# Substitutions in a minibinder against a NifX-family protein

The site posed a problem of mixed chemistry: a binder had to cover hydrophobic side chains while satisfying the charges and backbone polar groups among them. The target was a predicted Fe-Mo cluster-binding protein of the NifX family, from Carboxydocella.

Target sequence: MIKKFAVASSDGKVINQHFGRAGKFYIFEVVDEGYKLVDIRANRPPCPVSTGDESLMDQTIELISDCQLVLAVRIGLGALTKLKQKGIKGIWALGPMVAETFDHYLGQCEKDG

Starting 63-residue minibinder: SHFFGYHFIIDFSNIPENMTDRHADLLHRFAKGQKLSEKEYRELKRFVKENAKVFPEVLKMMQ

Predicted structure:
């Protein structure tokens, strides 16, 4: 069940950031009629991601560890692996808007209840 | 060549063990509707077919 999701975004409306380069994450809570913004969390980006330096990447993943889902325009393979190890689904969301991506993912997933 | 200019969601719940950064780049370019060369398209399609259970929507789109 998805209760919260994190979005790599500069403004909370457009999914426009790579996971490993995002300076902040917008945290949304899933509610009966959709979702609501509940937090904005500052992040020190771990870029470059693929170096094997787990300290910065681990900190980024811990920052969103209360979420079941993260949306970004791209998530590197190393980050996807670590997210999976923490039970967090990594989603490449290639639409311009959070609202549109949420609607499409709910239609695909049908698990948000 | 195939063009996809609309929203496209790729769920990485099960990352294939044979997935490389090259595959990730090709997949991302394809998902954004960017043109792939014939060689690039065949390379991506082979990878997606090998992992069809992970990427069923991508495989469907690569007719």
């Amino acid at each position: 069940m998805i209760k919260k999701f994190a979005v790599a975004s500069s403004d909370g409306k457009v999914i426009n950031q790579h996971f490993g380069r995002a300076g902040k994450f917008y945290i949304f809570e899933v509610v009966d009629e959709g979702y609501k913004l509940v937090d904005i969390r500052a992040n020190r980006p771990p870029c470059p991601v693929s170096t094997g330096d787990e300290s910065l990447m681990d900190q980024t993943i811990e920052l969103i560890s209360d979420c079941q889902l993260v949306l970004a325009v791209r998530i590197g393979l190393g980050a996807l692996t670590k997210l999976k190890q923490k039970g967090i689904k990594g989603i490449w969301a290639l639409g311009p808007m959070v609202a549109e991506t949420f609607d499409h993912y709910l239609g695909q997933c049908e698990k948000d209840g | 060549s195939h063009f996809f200019g609309y929203h496209f969601i790729i769920d990485f719940s099960n990352i294939p063990e044979n997935m490389t950064d090259r595959h990730a780049d090709l997949l991302h370019r394809f998902a954004k509707g960017q043109k792939l060369s014939e060689k690039e398209y065949r390379e991506l399609k082979r990878f997606v077919k090998e992992n069809a259970k992970v990427f069923p929507e991508v495989l469907k789109m690569m007719q």

Every structure and outcome here was a computed view of the interface, not a laboratory measurement. Each mutant was compared with the parent sequence, meaning the best design at that point. All substitutions were in the binder.

## Phe8 to Pro, Lys60 to Arg

The verdict on this pair was improved predicted binding. The starting design had no reliable placement, whereas loop residue Pro8 now formed backbone hydrogen bonds with target Leu94 and Gly95. Arg60, in helix 3, made no lasting contact. Proline may have stiffened the loop into a shape suited to pairing, although its effect was not isolated. Both substitutions were kept.

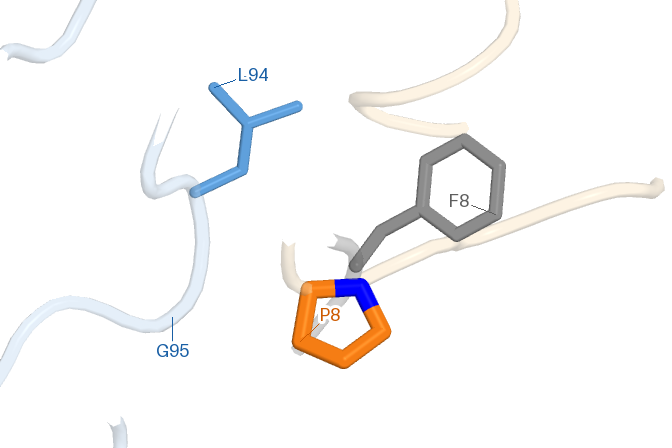
Phe8 to Pro beside target Leu94 and Gly95, with the old side chain gray, the new one orange and target residues blue. Each close-up shows one of several predicted models, with close polar atoms joined by dashes; a bond that most other predictions lack is treated as absent in the text.

## Phe12 to Trp, Asp21 to Ser, Leu27 to Thr, Lys32 to Phe

Against the target, this set was predicted to be strongly unfavorable. The mutant could not be placed confidently. In the parent sequence, Phe12 had rested on target Leu80 and Trp92, Leu27 on Trp92, and Lys32 on Leu94. A bulkier ring and a small, polar threonine may have spoiled the fit around Trp92.

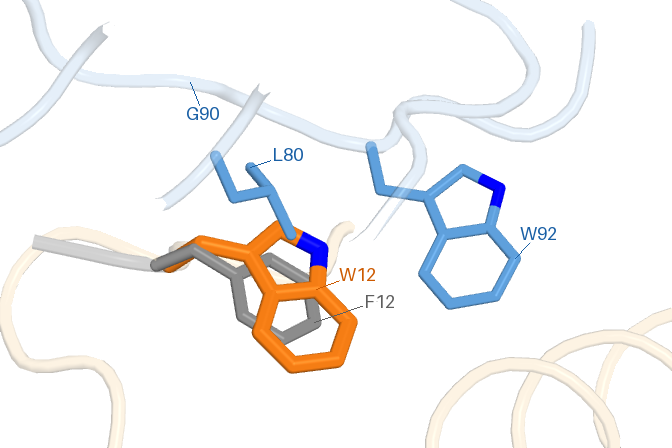
Phe12 to Trp near target Leu80, Gly90 and Trp92.

## His7 to Ile, Ile9 to Tyr, Asp11 to Met, His28 to Ile

As a result of these substitutions, much predicted affinity was lost. No dependable pose remained. Strand residues Ile9 and Asp11 had lain against target Ile91 and Tyr105, while His28 had hydrogen-bonded to the target's Val73 backbone. Isoleucine could not supply that bond, and methionine was probably a poor replacement for Asp11's hydrogen bond to Tyr105.

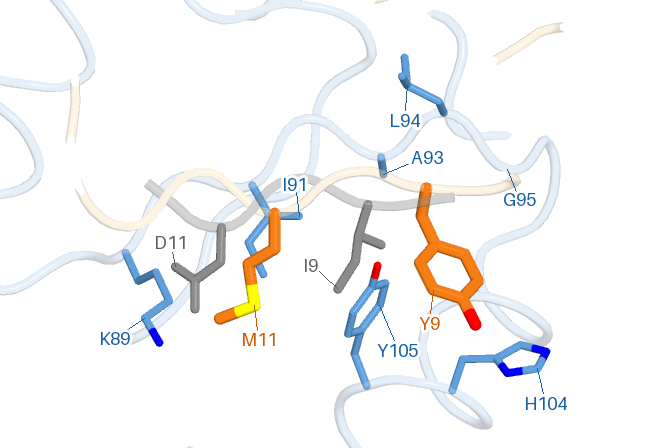
Ile9 to Tyr and Asp11 to Met near target Ile91, His104 and Tyr105.

## Phe12 to Met, His28 to Trp

The computed verdict was greatly improved binding. Met12 preserved phenylalanine's contacts with target Leu80, Gly90 and Trp92. In helix 1, Trp28 kept the bond to the target's Val73 backbone and extended its packing from Arg74 and Trp92 to Val73 and Leu94. Indole plausibly suited this spot by offering an NH donor, as histidine does, on a broader surface. Ser13 also gained a backbone hydrogen bond with target Gly90, and Asn14 a hydrogen bond to target Lys84. Both substitutions entered the parent sequence.

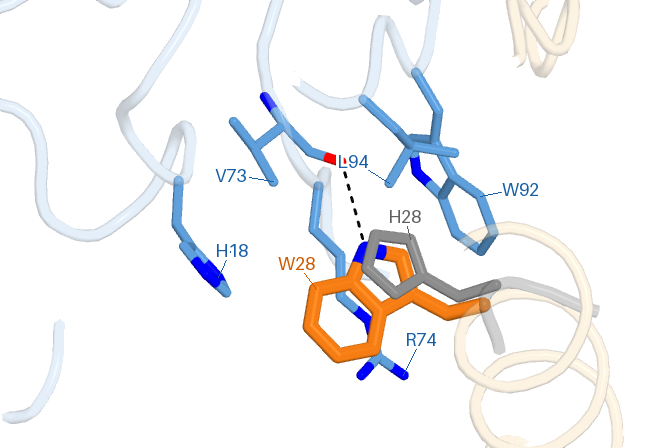
His28 to Trp among target Val73, Arg74, Trp92 and Leu94.

## Ser13 to Ala, Asn14 to Val

This loop pair was modelled as strongly unfavorable. Ala13 retained serine's contacts with target Lys89 and Gly90, but Val14 lost the hydrogen bond to target Lys84 and found no other partner. Removing the polar amide seemed the likelier cause.

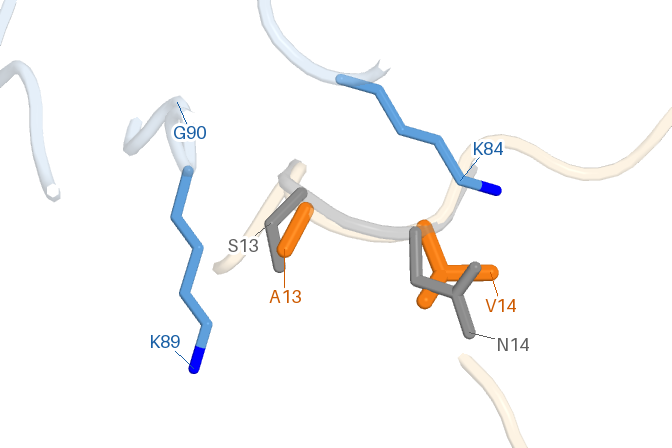
Ser13 to Ala and Asn14 to Val near target Lys84, Lys89 and Gly90.

## Ser13 to Asp, Leu27 to Asn

With these substitutions, expected affinity fell sharply. The binder's placement became uncertain. Ser13 had lain against target Lys89, but any attraction from aspartate was apparently insufficient. Polar asparagine probably served poorly where Leu27 had covered target Trp92.

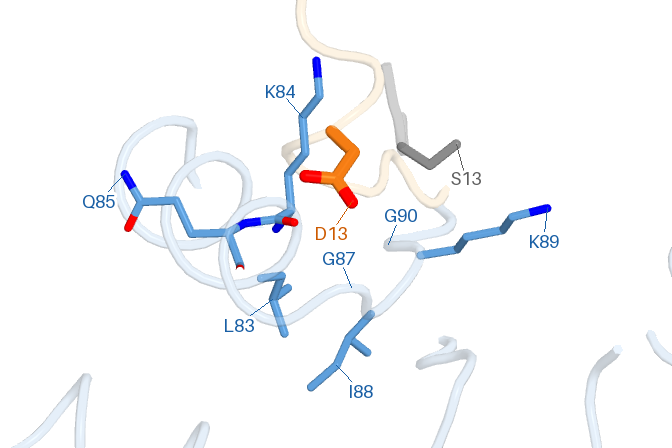
Ser13 to Asp, overlaid on the parent's pose, near target Lys84, Lys89 and Gly90.

## Ile10 to Lys, Asn14 to Gln, Asp21 to Ile, Asp25 to Glu

The verdict was greatly reduced predicted binding. No convincing complex emerged. Lysine introduced charge where Ile10 had packed against target Trp92. Longer side chains may also have disturbed Asn14's bond to target Lys84 and Asp25's salt bridge with target Arg74.

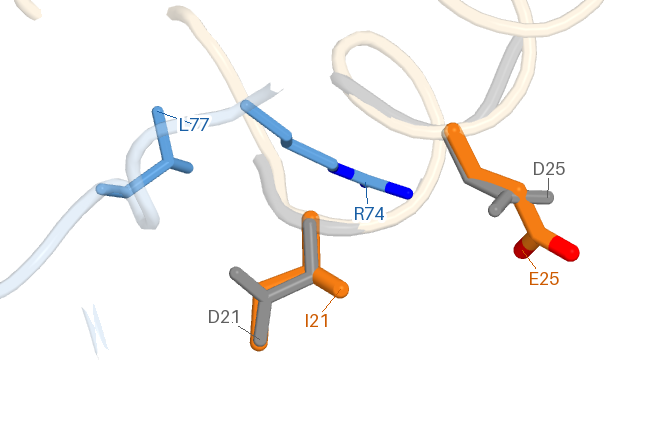
Asp21 to Ile and Asp25 to Glu, overlaid on the parent's pose, near target Arg74 and Leu77.

## Ile15 to Val, Asp25 to Lys

The prediction for this pair was unfavorable. Loop residue Ile15 had packed against target Leu80, whereas the shorter valine only grazed Leu77 and Leu80. Lys25 replaced the salt bridge to target Arg74 with a glancing contact between like charges. Either change could have accounted for the decline.

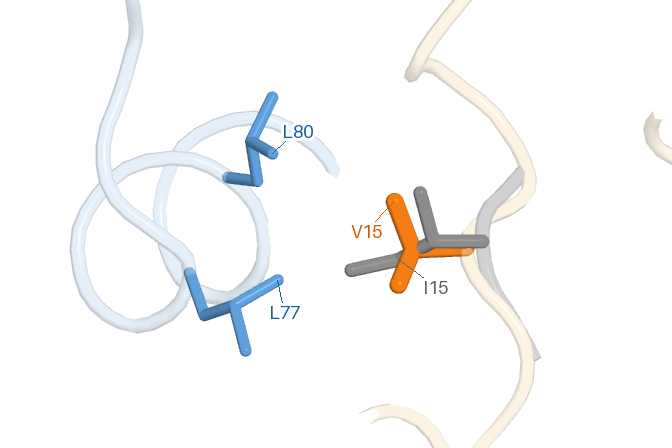
Ile15 to Val beside target Leu77 and Leu80.

## Ile9 to Gly, Ser13 to Trp, Asn14 to Asp, Ile15 to Met

As a result of this set, modelled affinity was lost. The many new contacts did not explain that: Trp13 spread across target Lys84 and Gly87 through Lys89, Met15 reached target Leu77 and Thr81, and Asp14 and Asp11 formed salt bridges with target Lys84 and Lys89, respectively. However, position 13 lost its backbone bond to target Gly90. Gly9 also traded packing against target Thr101 and His104 for a backbone hydrogen bond to Tyr105, perhaps loosening the strand.

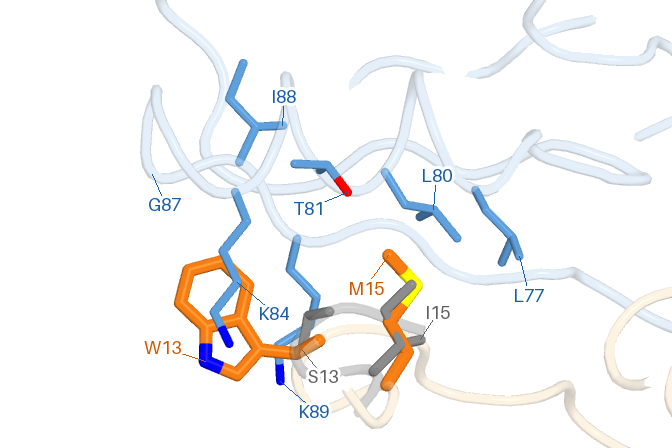
Ser13 to Trp and Ile15 to Met near target Leu77, Leu80, Lys84 and Lys89.

## Ser13 to Glu, Trp28 to Gln

Toward the target, this pair was computed to be strongly unfavorable. The pose became unreliable. Glutamine could still donate a hydrogen bond, but lacked the ring that had covered target Val73, Arg74, Trp92 and Leu94. Glu13, replacing the serine beside target Lys89, may have contributed too.

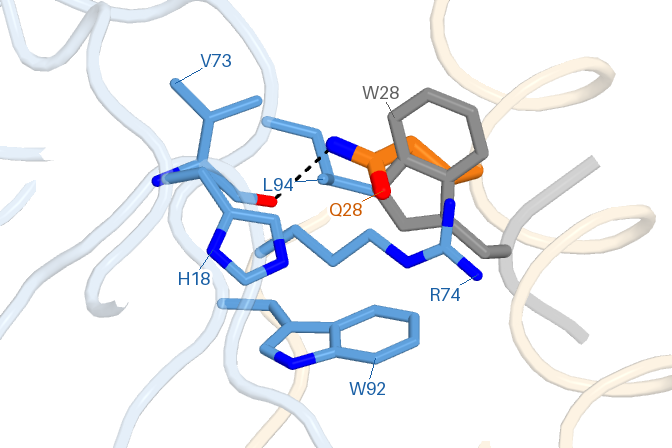
Trp28 to Gln among target Val73, Arg74, Trp92 and Leu94.

## Ile10 to Tyr, Asn14 to Asp, Thr20 to Pro, Ala24 to Tyr

The modelled verdict was much weaker binding. Where Ala24 had touched target Leu77, Tyr24 spanned Arg74 through Leu77 and hydrogen-bonded to Ile75 and Trp92. Tyr10 kept its backbone pairing and reached target Leu94. Meanwhile, Trp28 lost its contact with Leu94, and positions 13 and 14 lost their bonds to target Gly90 and Lys84. The added rings may have displaced established contacts.

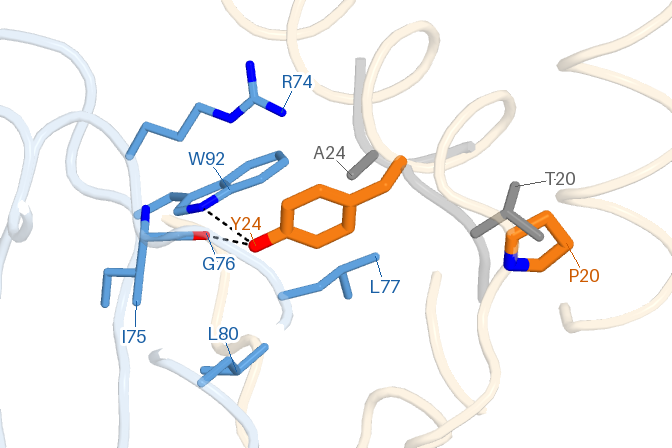
Ala24 to Tyr and Thr20 to Pro near target Arg74, Ile75, Leu77 and Trp92.

## Met12 to Gln, Ile15 to Leu

These substitutions cost a large amount of predicted affinity. The binder had no trustworthy placement. Both original loop residues had leaned on target Leu80, and Met12 also on Trp92. A polar amide and altered branching probably fitted this hydrophobic patch poorly.

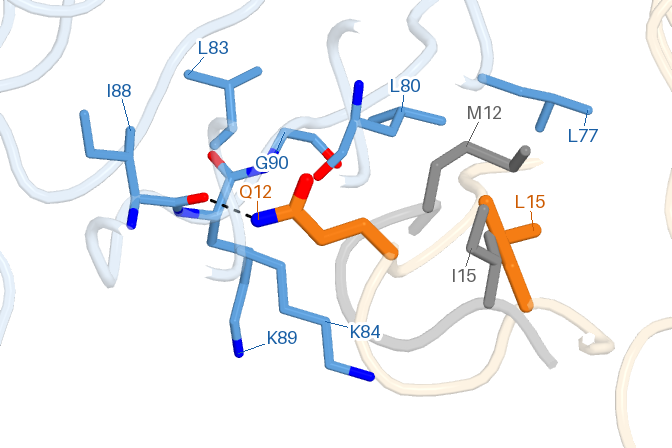
Met12 to Gln and Ile15 to Leu near target Leu77, Leu80 and Gly90.

## His7 to Leu, Glu17 to Asp, Ala31 to Gly, Phe55 to Trp

The verdict on this set was improved predicted binding. The substituted residues' own contacts offered little explanation. Leu7 only brushed target Leu94 and Gly95, where histidine had packed against Gly95 and Pro96. Position 31 still grazed Leu94, and positions 17 and 55 had no stable target contact. The benefit may have been indirect, since Pro8 gained a backbone bond with target Gly95 and packing against His104, while Ile9 gained packing against target Ile91. All four were carried forward.

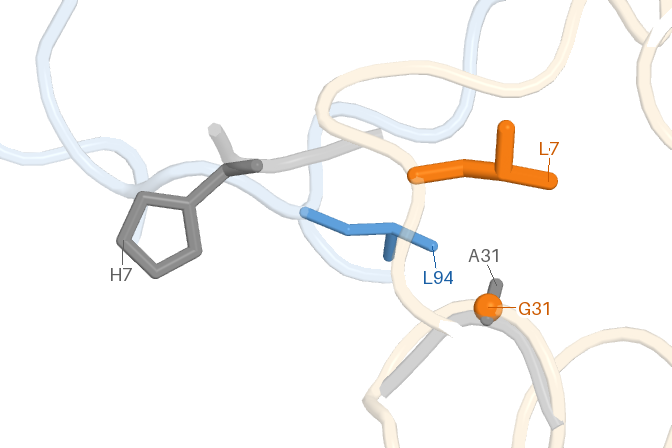
His7 to Leu and Ala31 to Gly near target Leu94, with the old binder overlaid on the new pose.

## Met12 to Leu, Ile15 to Val

This pair was predicted to be unfavorable. Leu12 kept methionine's contacts, but Val15 again gave up close packing against target Leu80, and neighboring Asn14 lost its bond to target Lys84. Both valine mutants thus suggested that isoleucine's extra carbon helped seat the loop.

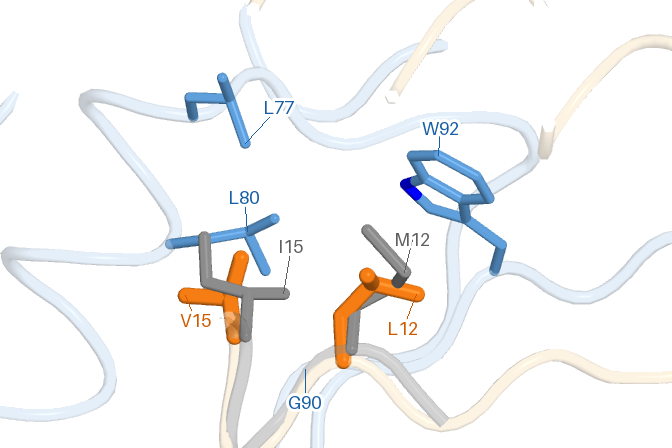
Met12 to Leu and Ile15 to Val near target Leu77, Leu80, Gly90 and Trp92.

## Leu27 to Ala, Lys32 to Leu

After these helix 1 substitutions, computed affinity dropped steeply. Leu32 lay against target Leu94 as lysine had, but Ala27 scarcely reached target Trp92. Losing leucine's cover over that ring was the more plausible cause.

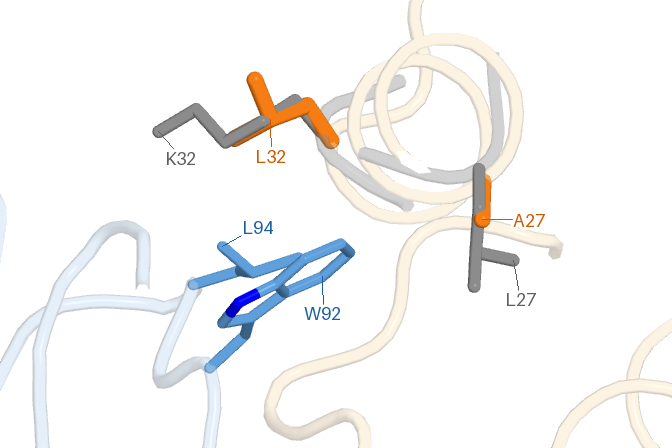
Lys32 to Leu and Leu27 to Ala beside target Trp92 and Leu94.

## Asp11 to Tyr, Leu27 to Phe

The predicted verdict was greatly reduced binding. The complex was no longer well defined. Asp11 had touched target Ile91 and hydrogen-bonded to Tyr105, while Leu27 had fitted against target Trp92. Aromatic rings may have been too bulky at either position.

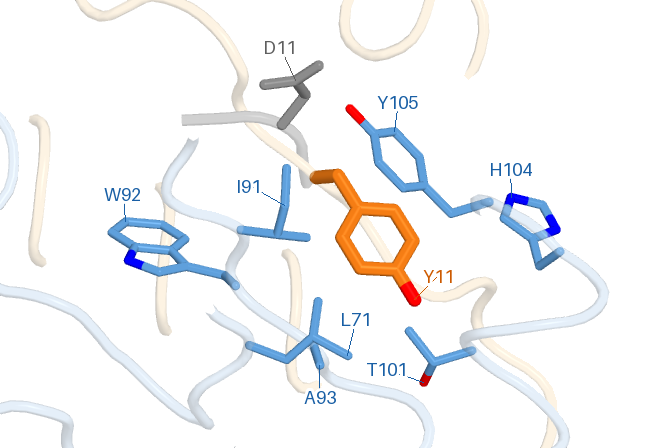
Asp11 to Tyr, overlaid on the parent's pose, near target Ile91, His104 and Tyr105.

## Asp11 to Glu, Ser13 to Tyr, Asp25 to Met, Leu27 to Tyr

This set was modelled as strongly unfavorable. No reliable pose was found. Methionine removed the charge that had paired with target Arg74, and the other substitutions enlarged residues beside target Tyr105, Lys89 and Trp92, possibly crowding them.

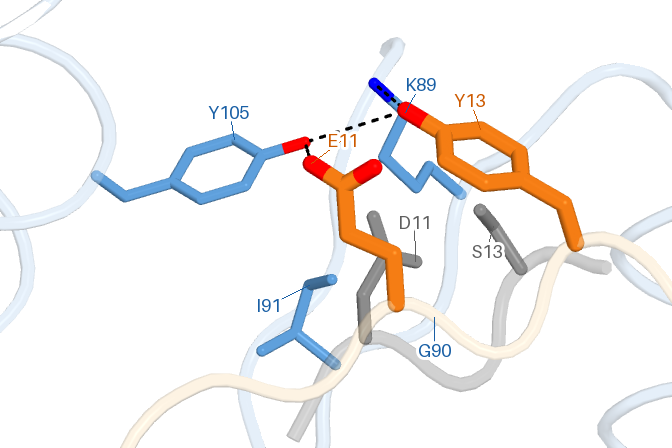
Asp11 to Glu and Ser13 to Tyr near target Lys89, Gly90, Ile91 and Tyr105.

## The resulting design and the target's preferences

The best design combined His7 to Leu, Phe8 to Pro, Phe12 to Met, Glu17 to Asp, His28 to Trp, Ala31 to Gly, Phe55 to Trp and Lys60 to Arg. Its interface was modelled confidently, and its predicted binding was far better than at the start.

Final sequence: SHFFGYLPIIDMSNIPDNMTDRHADLLWRFGKGQKLSEKEYRELKRFVKENAKVWPEVLRMMQ

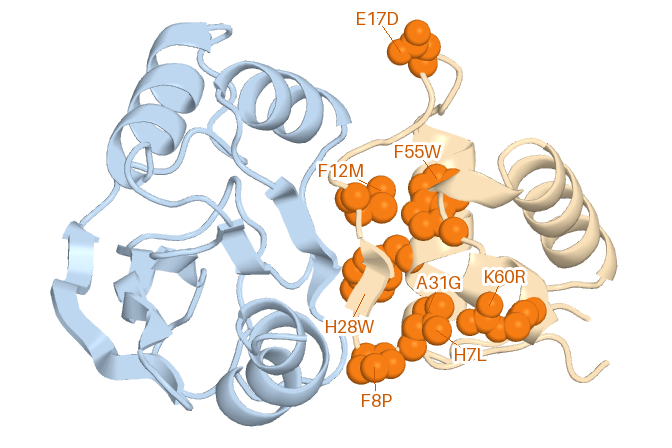
The final complex, with the target pale blue, the binder pale orange and side chains that differ from the start as orange spheres.

No substitution was tested alone, so preferences at single positions remained inferences. The predictions favored a binder strand and flanking loops that paired with the target's backbone: Pro8 with Leu94 and Gly95, Ile10 with Trp92, and Met12 and Ser13 with Gly90.

They also favored closely fitted hydrophobic side chains. Ile10, Met12, a small Ala24, Leu27 and Trp28 surrounded target Trp92, with Trp28 supplying both a broad ring and a hydrogen bond. Ile9 covered target Ile91, Ile15 met Leu80, Met19 met Leu77, and Lys32 lay against Leu94. Short polar side chains completed the interface, with Asp11, Asn14 and Asp25 engaging target Tyr105, Lys84 and Arg74, respectively.

The predictions disfavored mutants that put polar side chains at positions 10, 12 or 27, shortened Ile15, shrank Leu27 or made it aromatic, removed the Trp28 ring, or replaced Asp11 or Asp25. Added bulk that gained contacts while disrupting backbone pairing was disfavored as well.